# Nanobody variants against a bacterial damage-inducible protein

Target, a damage-inducible protein from bacteria: MLQPVYRKKFTKDYKRMQKRGKNIKKLKTIVSTLVKGKSLDRKFLDHTLKGEYSDCRECHIEPDWLLVYMIKNPHIIFIRTGSHADLFKKI

Starting nanobody (each chain is numbered sequentially): QWQLVESGGGLVQAGGSLRLSCTASGFIFSVLYLGWYRQTAGNEREWVAFIGVGGRTIYADSVKGRFTISRDNAKNTVYLQMNSLKPEDTAVYYCAAADLRELENSWGQGTPVTVSS

Predicted starting complex, target first:
């Protein structure tokens, strides 16, 4: 069991995805699995990030809907969610 | 409007006991992951104990065997029973909630605990 921490930007991110018509139930299911300390199904492409984000993990709720999170026992920290453009585009 | 209100802090001699309470209002209590943190001056908050939706508990090593976290869903209340208190347990104790439906965190204002030697 991990204690969830939701960053303020994560909360804003998921509400934006909801307004875009995304099915937030998919996000909540993945969050619940991770909070229980269980592994995600391989189809979610869960992996570590590299470089400046080496402490973070990323998974794909959908092909262009990402979840960025970090495990620092006993916490799991939900950092960001959104499209690749939302999270990594620098324009 | 979400509120967490702590109570039960105070002054106690080393070896004594206190029971902290935290009452939640404006939440669906059954979906909260609940916990206690503590903070001393000049330091970051440290976690003390957590209790999950299903009642599973975890404790920081420094409090195992002395502190017990529990929840009463009918009263919307989480408790921290603190036994065999030591001067190093002196801190402001904060109740925390992580909501599984709203995916948000909330904190109480804290209750001070002083353990005299």
């Amino acid at each position: 069991m991990l204690q969830p921490v939701y960053r303020k930007k994560f909360t804003k991110d998921y509400k934006r995805m909801q307004k875009r018509g995304k099915n937030i139930k998919k996000l909540k299911t993945i969050v619940s699995t991770l909070v229980k300390g269980k592994s995600l199904d391989r189809k979610f492409l869960d992996h570590t990030l590299k470089g400046e984000y080496s402490d973070c993990r990323e998974c794909h709720i959908e092909p262009d809907w990402l979840l960025v999170y970090m495990i620092k026992n006993p916490h799991i920290i939900f950092i960001r969610t959104g499209s690749h453009a939302d999270l990594f585009k620098k324009i | 409007q979400w509120q967490l209100v702590e109570s039960g802090g105070g002054l106690v001699q080393a070896g004594g006991s206190l029971r902290l309470s935290c009452t939640a209002s404006g939440f669906i209590f059954s979906v909260l992951y609940l916990g206690w943190y503590r903070q001393t001056a000049g330091n970051e908050r440290e976690w003390v104990a957590f209790i999950g939706v299903g009642g599973r508990t975890i404790y920081a090593d420094s409090v195992k065997g002395r502190f017990t976290i529990s929840r009463d869903n009918a009263k919307n209340t989480v408790y921290l029973q603190m036994n065999s208190l030591k001067p190093e347990d002196t801190a402001v104790y904060y109740c925390a909630a992580a909501d599984l439906r709203e995916l948000e965190n909330s904190w109480g204002q804290g209750t001070p605990v002083t353990v005299s030697s």

All structures and effects on binding described here are computed predictions, untested by experiment.

## Step 1

What happens when the binder's CDR1 takes the swap Gly35Pro?

Result: The variant underperforms the starting design by a wide margin in silico. Proline packs against target Gln3, which glycine only grazes. However, binder Tyr33 loses its backbone hydrogen bond to Gln3, and binder Phe50 loses its packing on target Pro74 and His75. The rigid ring may displace its neighbors.

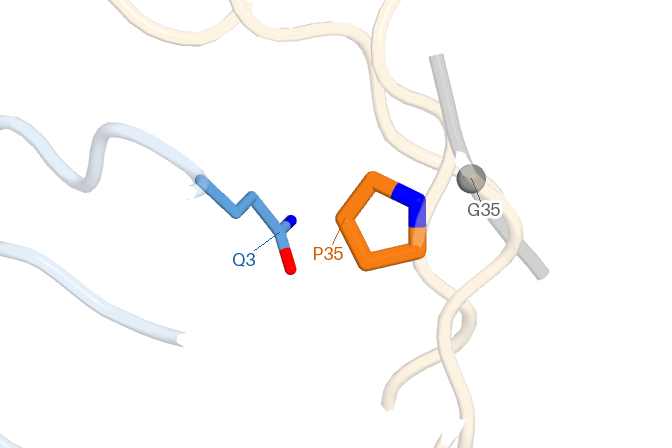
Gly35Pro beside target Gln3, with the old side chain gray, the new one orange and target residues blue. The close-ups each come from a single predicted structure, whose polar contacts are dashed; the text counts only contacts that most of the models share.

## Step 2

How does Gly35Leu fare together with Arg101Lys in CDR3?

Result: The pair is expected to reduce affinity sharply. No reliable binding pose emerges, so the new contacts are unknown. Leucine may crowd the space near target Gln3, but its effect cannot be separated from the lysine's.

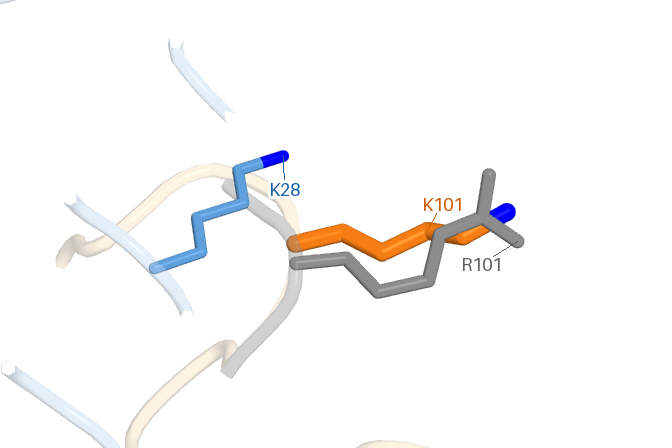
Arg101Lys near target Lys28.

## Step 3

What follows from Tyr33Val in CDR1 combined with Arg101Val?

Result: This variant outperforms the start in silico and becomes the parent sequence, on which further swaps are made. Val33 packs on target Gln3 and Pro4, giving up tyrosine's backbone bond and its reach to target Met1 and Val35. Binder position 101 keeps its backbone hydrogen bond to target Lys28. Removing a positive charge near that lysine may help, though neither swap can be credited alone.

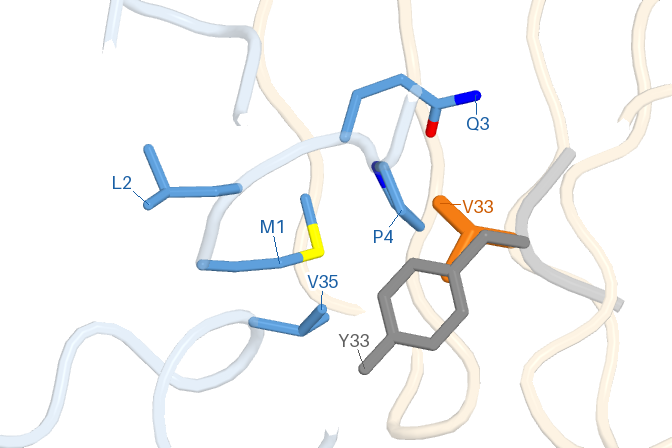
Tyr33Val with target Met1, Leu2, Gln3, Pro4 and Val35.

## Step 4

How does the CDR3 swap Glu104Asp compare with the parent sequence?

Result: It underperforms badly in silico. Glutamate only brushes target Tyr6 and Lys15, and aspartate only brushes Tyr6 and Thr11. Elsewhere, binder Asp99, Glu102 and Asn105 lose backbone-mediated hydrogen bonds to target Tyr6, Tyr14 and Pro4, respectively. The shorter acid may therefore alter the loop's shape.

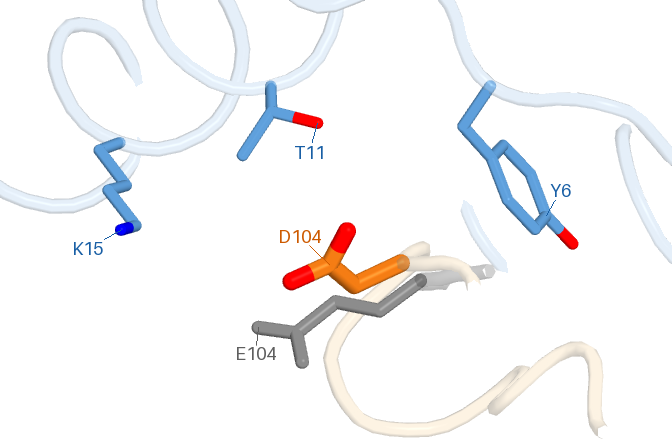
Glu104Asp with target Tyr6, Thr11 and Lys15.

## Step 5

What do Leu100Thr and Leu103Val do in CDR3?

Result: Together they are expected to reduce affinity greatly. In the parent sequence, Leu100 rests on target Val35, and Leu103 on target Tyr6, Phe10, Tyr14 and Lys28. The variant cannot be placed with confidence. Smaller side chains plausibly leave these mostly hydrophobic surfaces poorly covered.

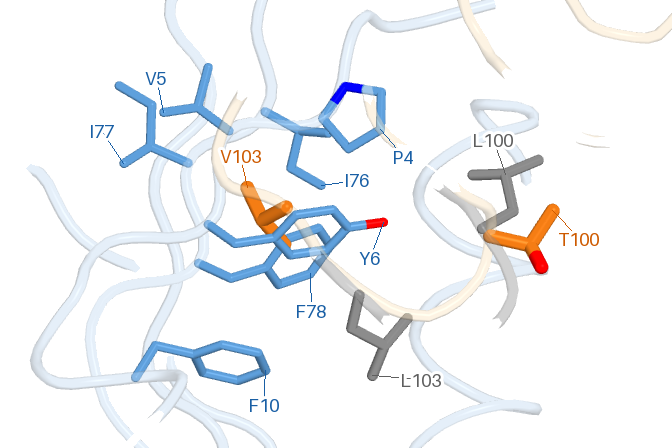
Leu103Val and Leu100Thr overlaid on the parent pose, with target residues including Pro4, Tyr6 and Phe10.

## Step 6

What is the effect of Asn105Ala in CDR3?

Result: The swap underperforms severely in silico. Asn105 hydrogen-bonds to the target backbone at Pro4 and Tyr6 and packs on Val5. Alanine's methyl group cannot form those bonds, which probably explains why the modeled pose becomes uncertain.

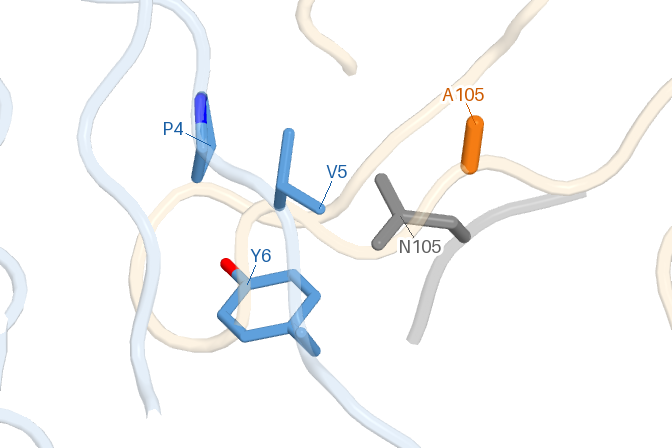
Asn105Ala overlaid on the parent pose, with target Pro4, Val5 and Tyr6.

## Step 7

How does the binder respond to Arg56Trp in CDR2 plus Glu102Tyr in CDR3?

Result: These swaps are expected to reduce affinity substantially. Tryptophan packs on target Met1 and Leu2, whereas arginine only skims Met1. Tyr102, however, lacks glutamate's backbone hydrogen bond to target Tyr14, and binder Leu103 loses its packing on target Lys28. The CDR3 losses may outweigh the added packing.

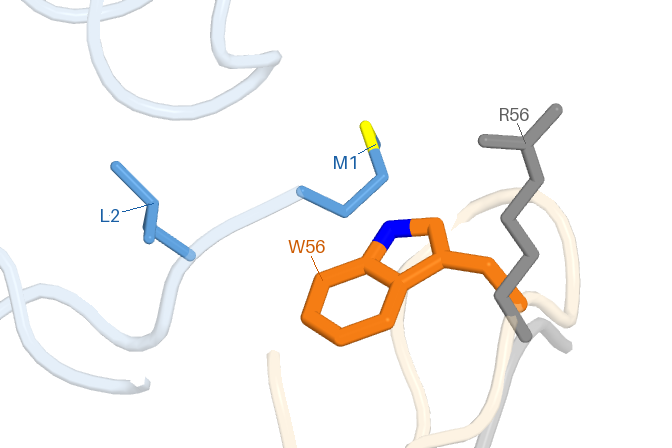
Arg56Trp beside target Met1 and Leu2.

## Step 8

What comes of reversing a CDR3 charge with Glu104Arg?

Result: The swap is expected to enhance affinity and joins the parent sequence. Glutamate makes marginal contact with target Tyr6 and Lys15, and arginine with Tyr6 alone. Direct contacts do not explain the gain.

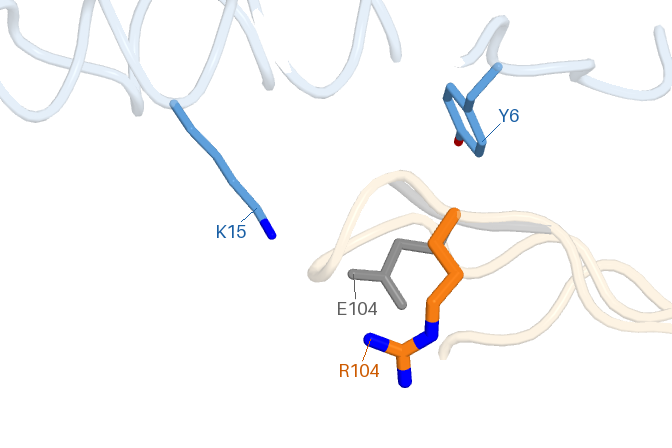
Glu104Arg with target Tyr6 and Lys15.

## Step 9

How does Ile58Asn in CDR2 fare?

Result: It underperforms the parent sequence in silico. Isoleucine packs against target Met1 and Pro74, while asparagine scarcely reaches Pro74. Binder Trp47 gains a hydrogen bond to target Gln3, apparently too little to replace the lost hydrophobic contact.

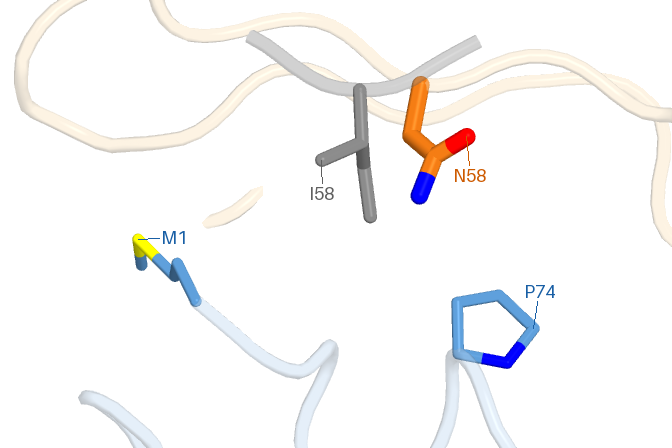
Ile58Asn with target Met1 and Pro74.

## Step 10

What happens with Leu103Ser in CDR3?

Result: Serine is expected to reduce affinity steeply. Leucine sits against target Tyr6, Phe10 and Tyr14, and the variant has no dependable pose. A small polar side chain seems ill suited to this aromatic patch, a reading consistent with step 5.

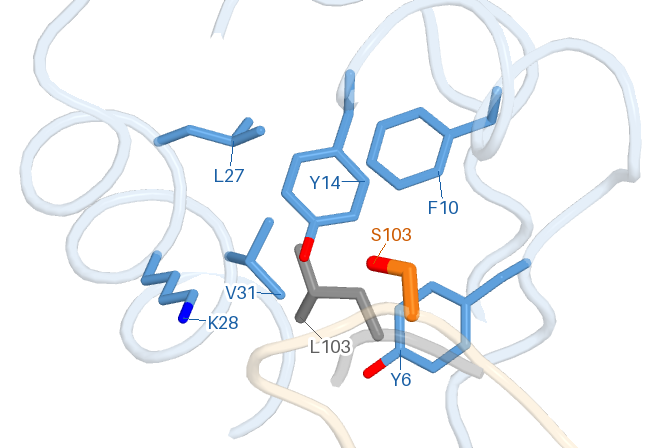
Leu103Ser overlaid on the parent pose, with target Tyr6, Phe10, Tyr14, Leu27, Lys28 and Val31.

## Step 11

What if Asp99His and Glu102Val replace two acids in CDR3?

Result: In silico, the variant underperforms by a large margin. His99 retains the backbone hydrogen bond to target Tyr6, Val102 makes one to target Tyr14 where glutamate has only slight contact, and binder Leu103 gains packing on target Leu27. These contacts do not account for the decline, although the loss of negative charge might.

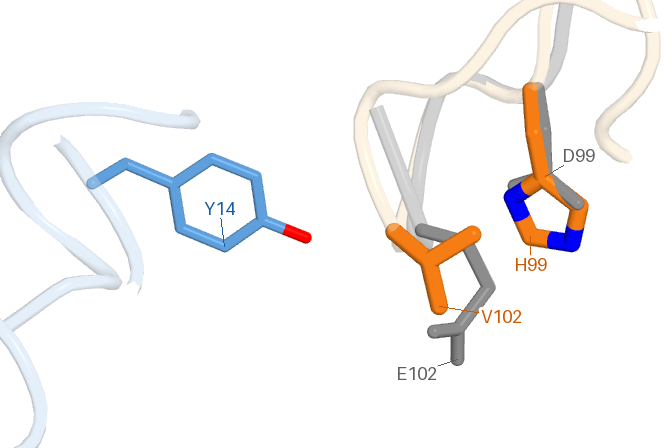
Asp99His and Glu102Val with target Tyr14.

## Step 12

How does Arg104Lys in CDR3 compare?

Result: Predicted affinity is essentially unchanged, and the parent sequence keeps arginine. Both residues just graze target Tyr6. Alongside steps 4 and 8, this suggests that the position prefers a basic side chain to an acidic one.

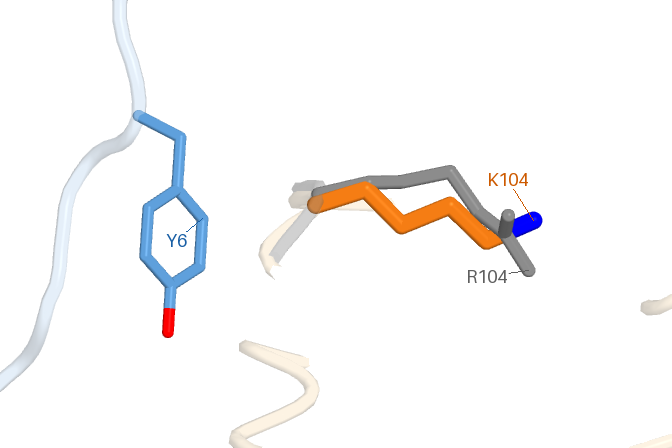
Arg104Lys near target Tyr6.

## Step 13

What do Arg56Val in CDR2 and Asn105Val in CDR3 do together?

Result: The pair underperforms heavily in silico. In the parent sequence, Arg56 packs on target Met1 and Asn105 bonds to the target backbone. The variant's pose is unreliable, and this step alone cannot show which swap is responsible.

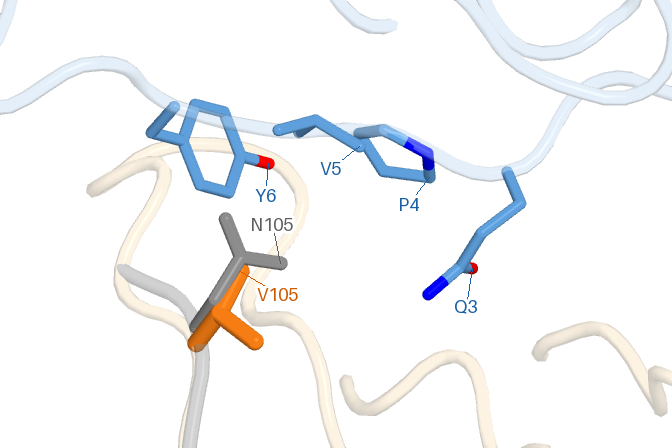
Asn105Val overlaid on the parent pose, with target Gln3, Pro4, Val5 and Tyr6.

## Step 14

What does Asn105Val do by itself?

Result: It is expected to reduce affinity drastically. The pose is uncertain even with binder Arg56 retained. Valine is close to asparagine in size but lacks its amide, pointing again to the hydrogen bonds with target Pro4 and Tyr6.

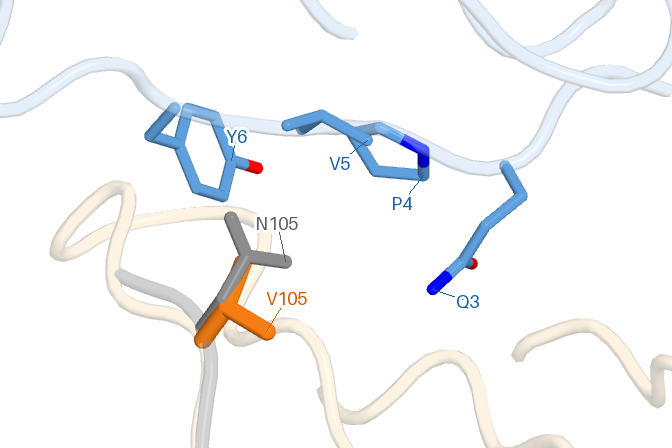
Target Gln3 through Tyr6, with Asn105Val overlaid on the parent pose.

## Step 15

What is the effect of Val101Asp in CDR3?

Result: Aspartate outperforms valine in silico and is carried forward. It keeps the backbone hydrogen bond to target Lys28 and adds a salt bridge to the same residue, while binder Leu103 gains packing on target Leu27. Pairing opposite charges is the likely benefit.

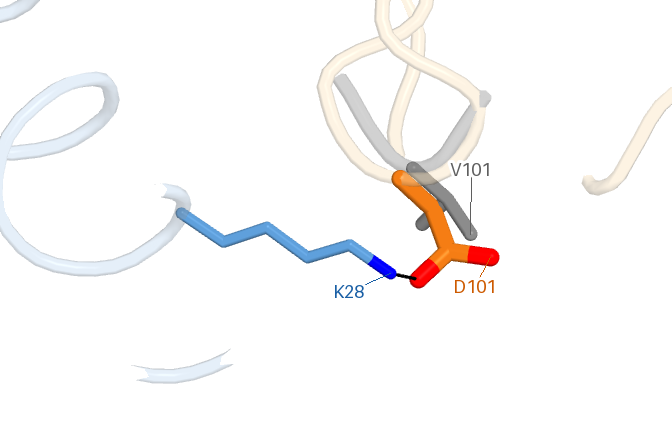
Val101Asp beside target Lys28.

## Step 16

How does Ile58Met in CDR2 fare alongside Asn105Tyr in CDR3?

Result: The combination strongly underperforms the parent sequence in silico. It replaces both the isoleucine on target Met1 and Pro74 and the asparagine bonded to the target backbone, and yields no trustworthy pose. Steps 6 and 14 suggest that losing Asn105 would suffice, leaving methionine's effect unknown.

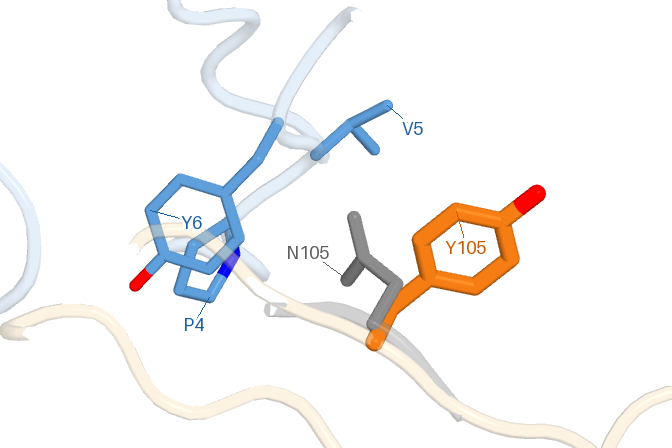
Asn105Tyr overlaid on the parent pose, with target Pro4, Val5 and Tyr6.

## What this target wants from a binder

The best design in the series carries Tyr33Val, Arg101Asp and Glu104Arg relative to the start, which it far outperforms in silico.

Its sequence: QWQLVESGGGLVQAGGSLRLSCTASGFIFSVLVLGWYRQTAGNEREWVAFIGVGGRTIYADSVKGRFTISRDNAKNTVYLQMNSLKPEDTAVYYCAAADLDELRNSWGQGTPVTVSS

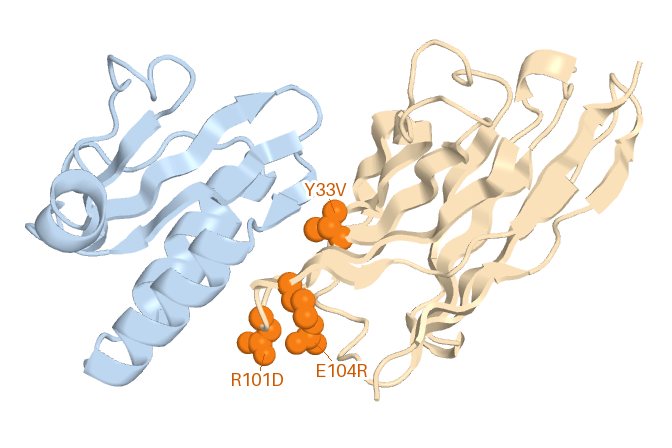
The whole final complex, with the target pale blue, the binder pale orange and side chains that differ from the start as orange spheres.

The predictions favor a CDR3 anchored by hydrophobic packing and backbone recognition. Binder position 103 calls for a sizable nonpolar residue, here leucine, against target Tyr6, Phe10, Tyr14, Leu27 and Lys28. Position 105 calls for asparagine, whose amide can bond to the target strand at Pro4 and Tyr6. Aspartate is favored at 101, facing target Lys28, and arginine or lysine at 104, despite little direct contact. Binder Asp99 and Glu102 supply backbone hydrogen bonds, and Leu100 covers target Val35, though none is varied alone.

Outside CDR3, the models favor hydrophobic Ile58 against target Met1 and Pro74, and glycine at binder position 35. Binder Val33 rests on target Pro4, while binder Tyr37, Trp47 and Phe50, never varied here, meet the surface around target His75.

The predictions argue against proline at binder position 35, small polar residues at 58 or 103, an acid at 104, replacing Asn105, and removing the acids at 99 and 102 together.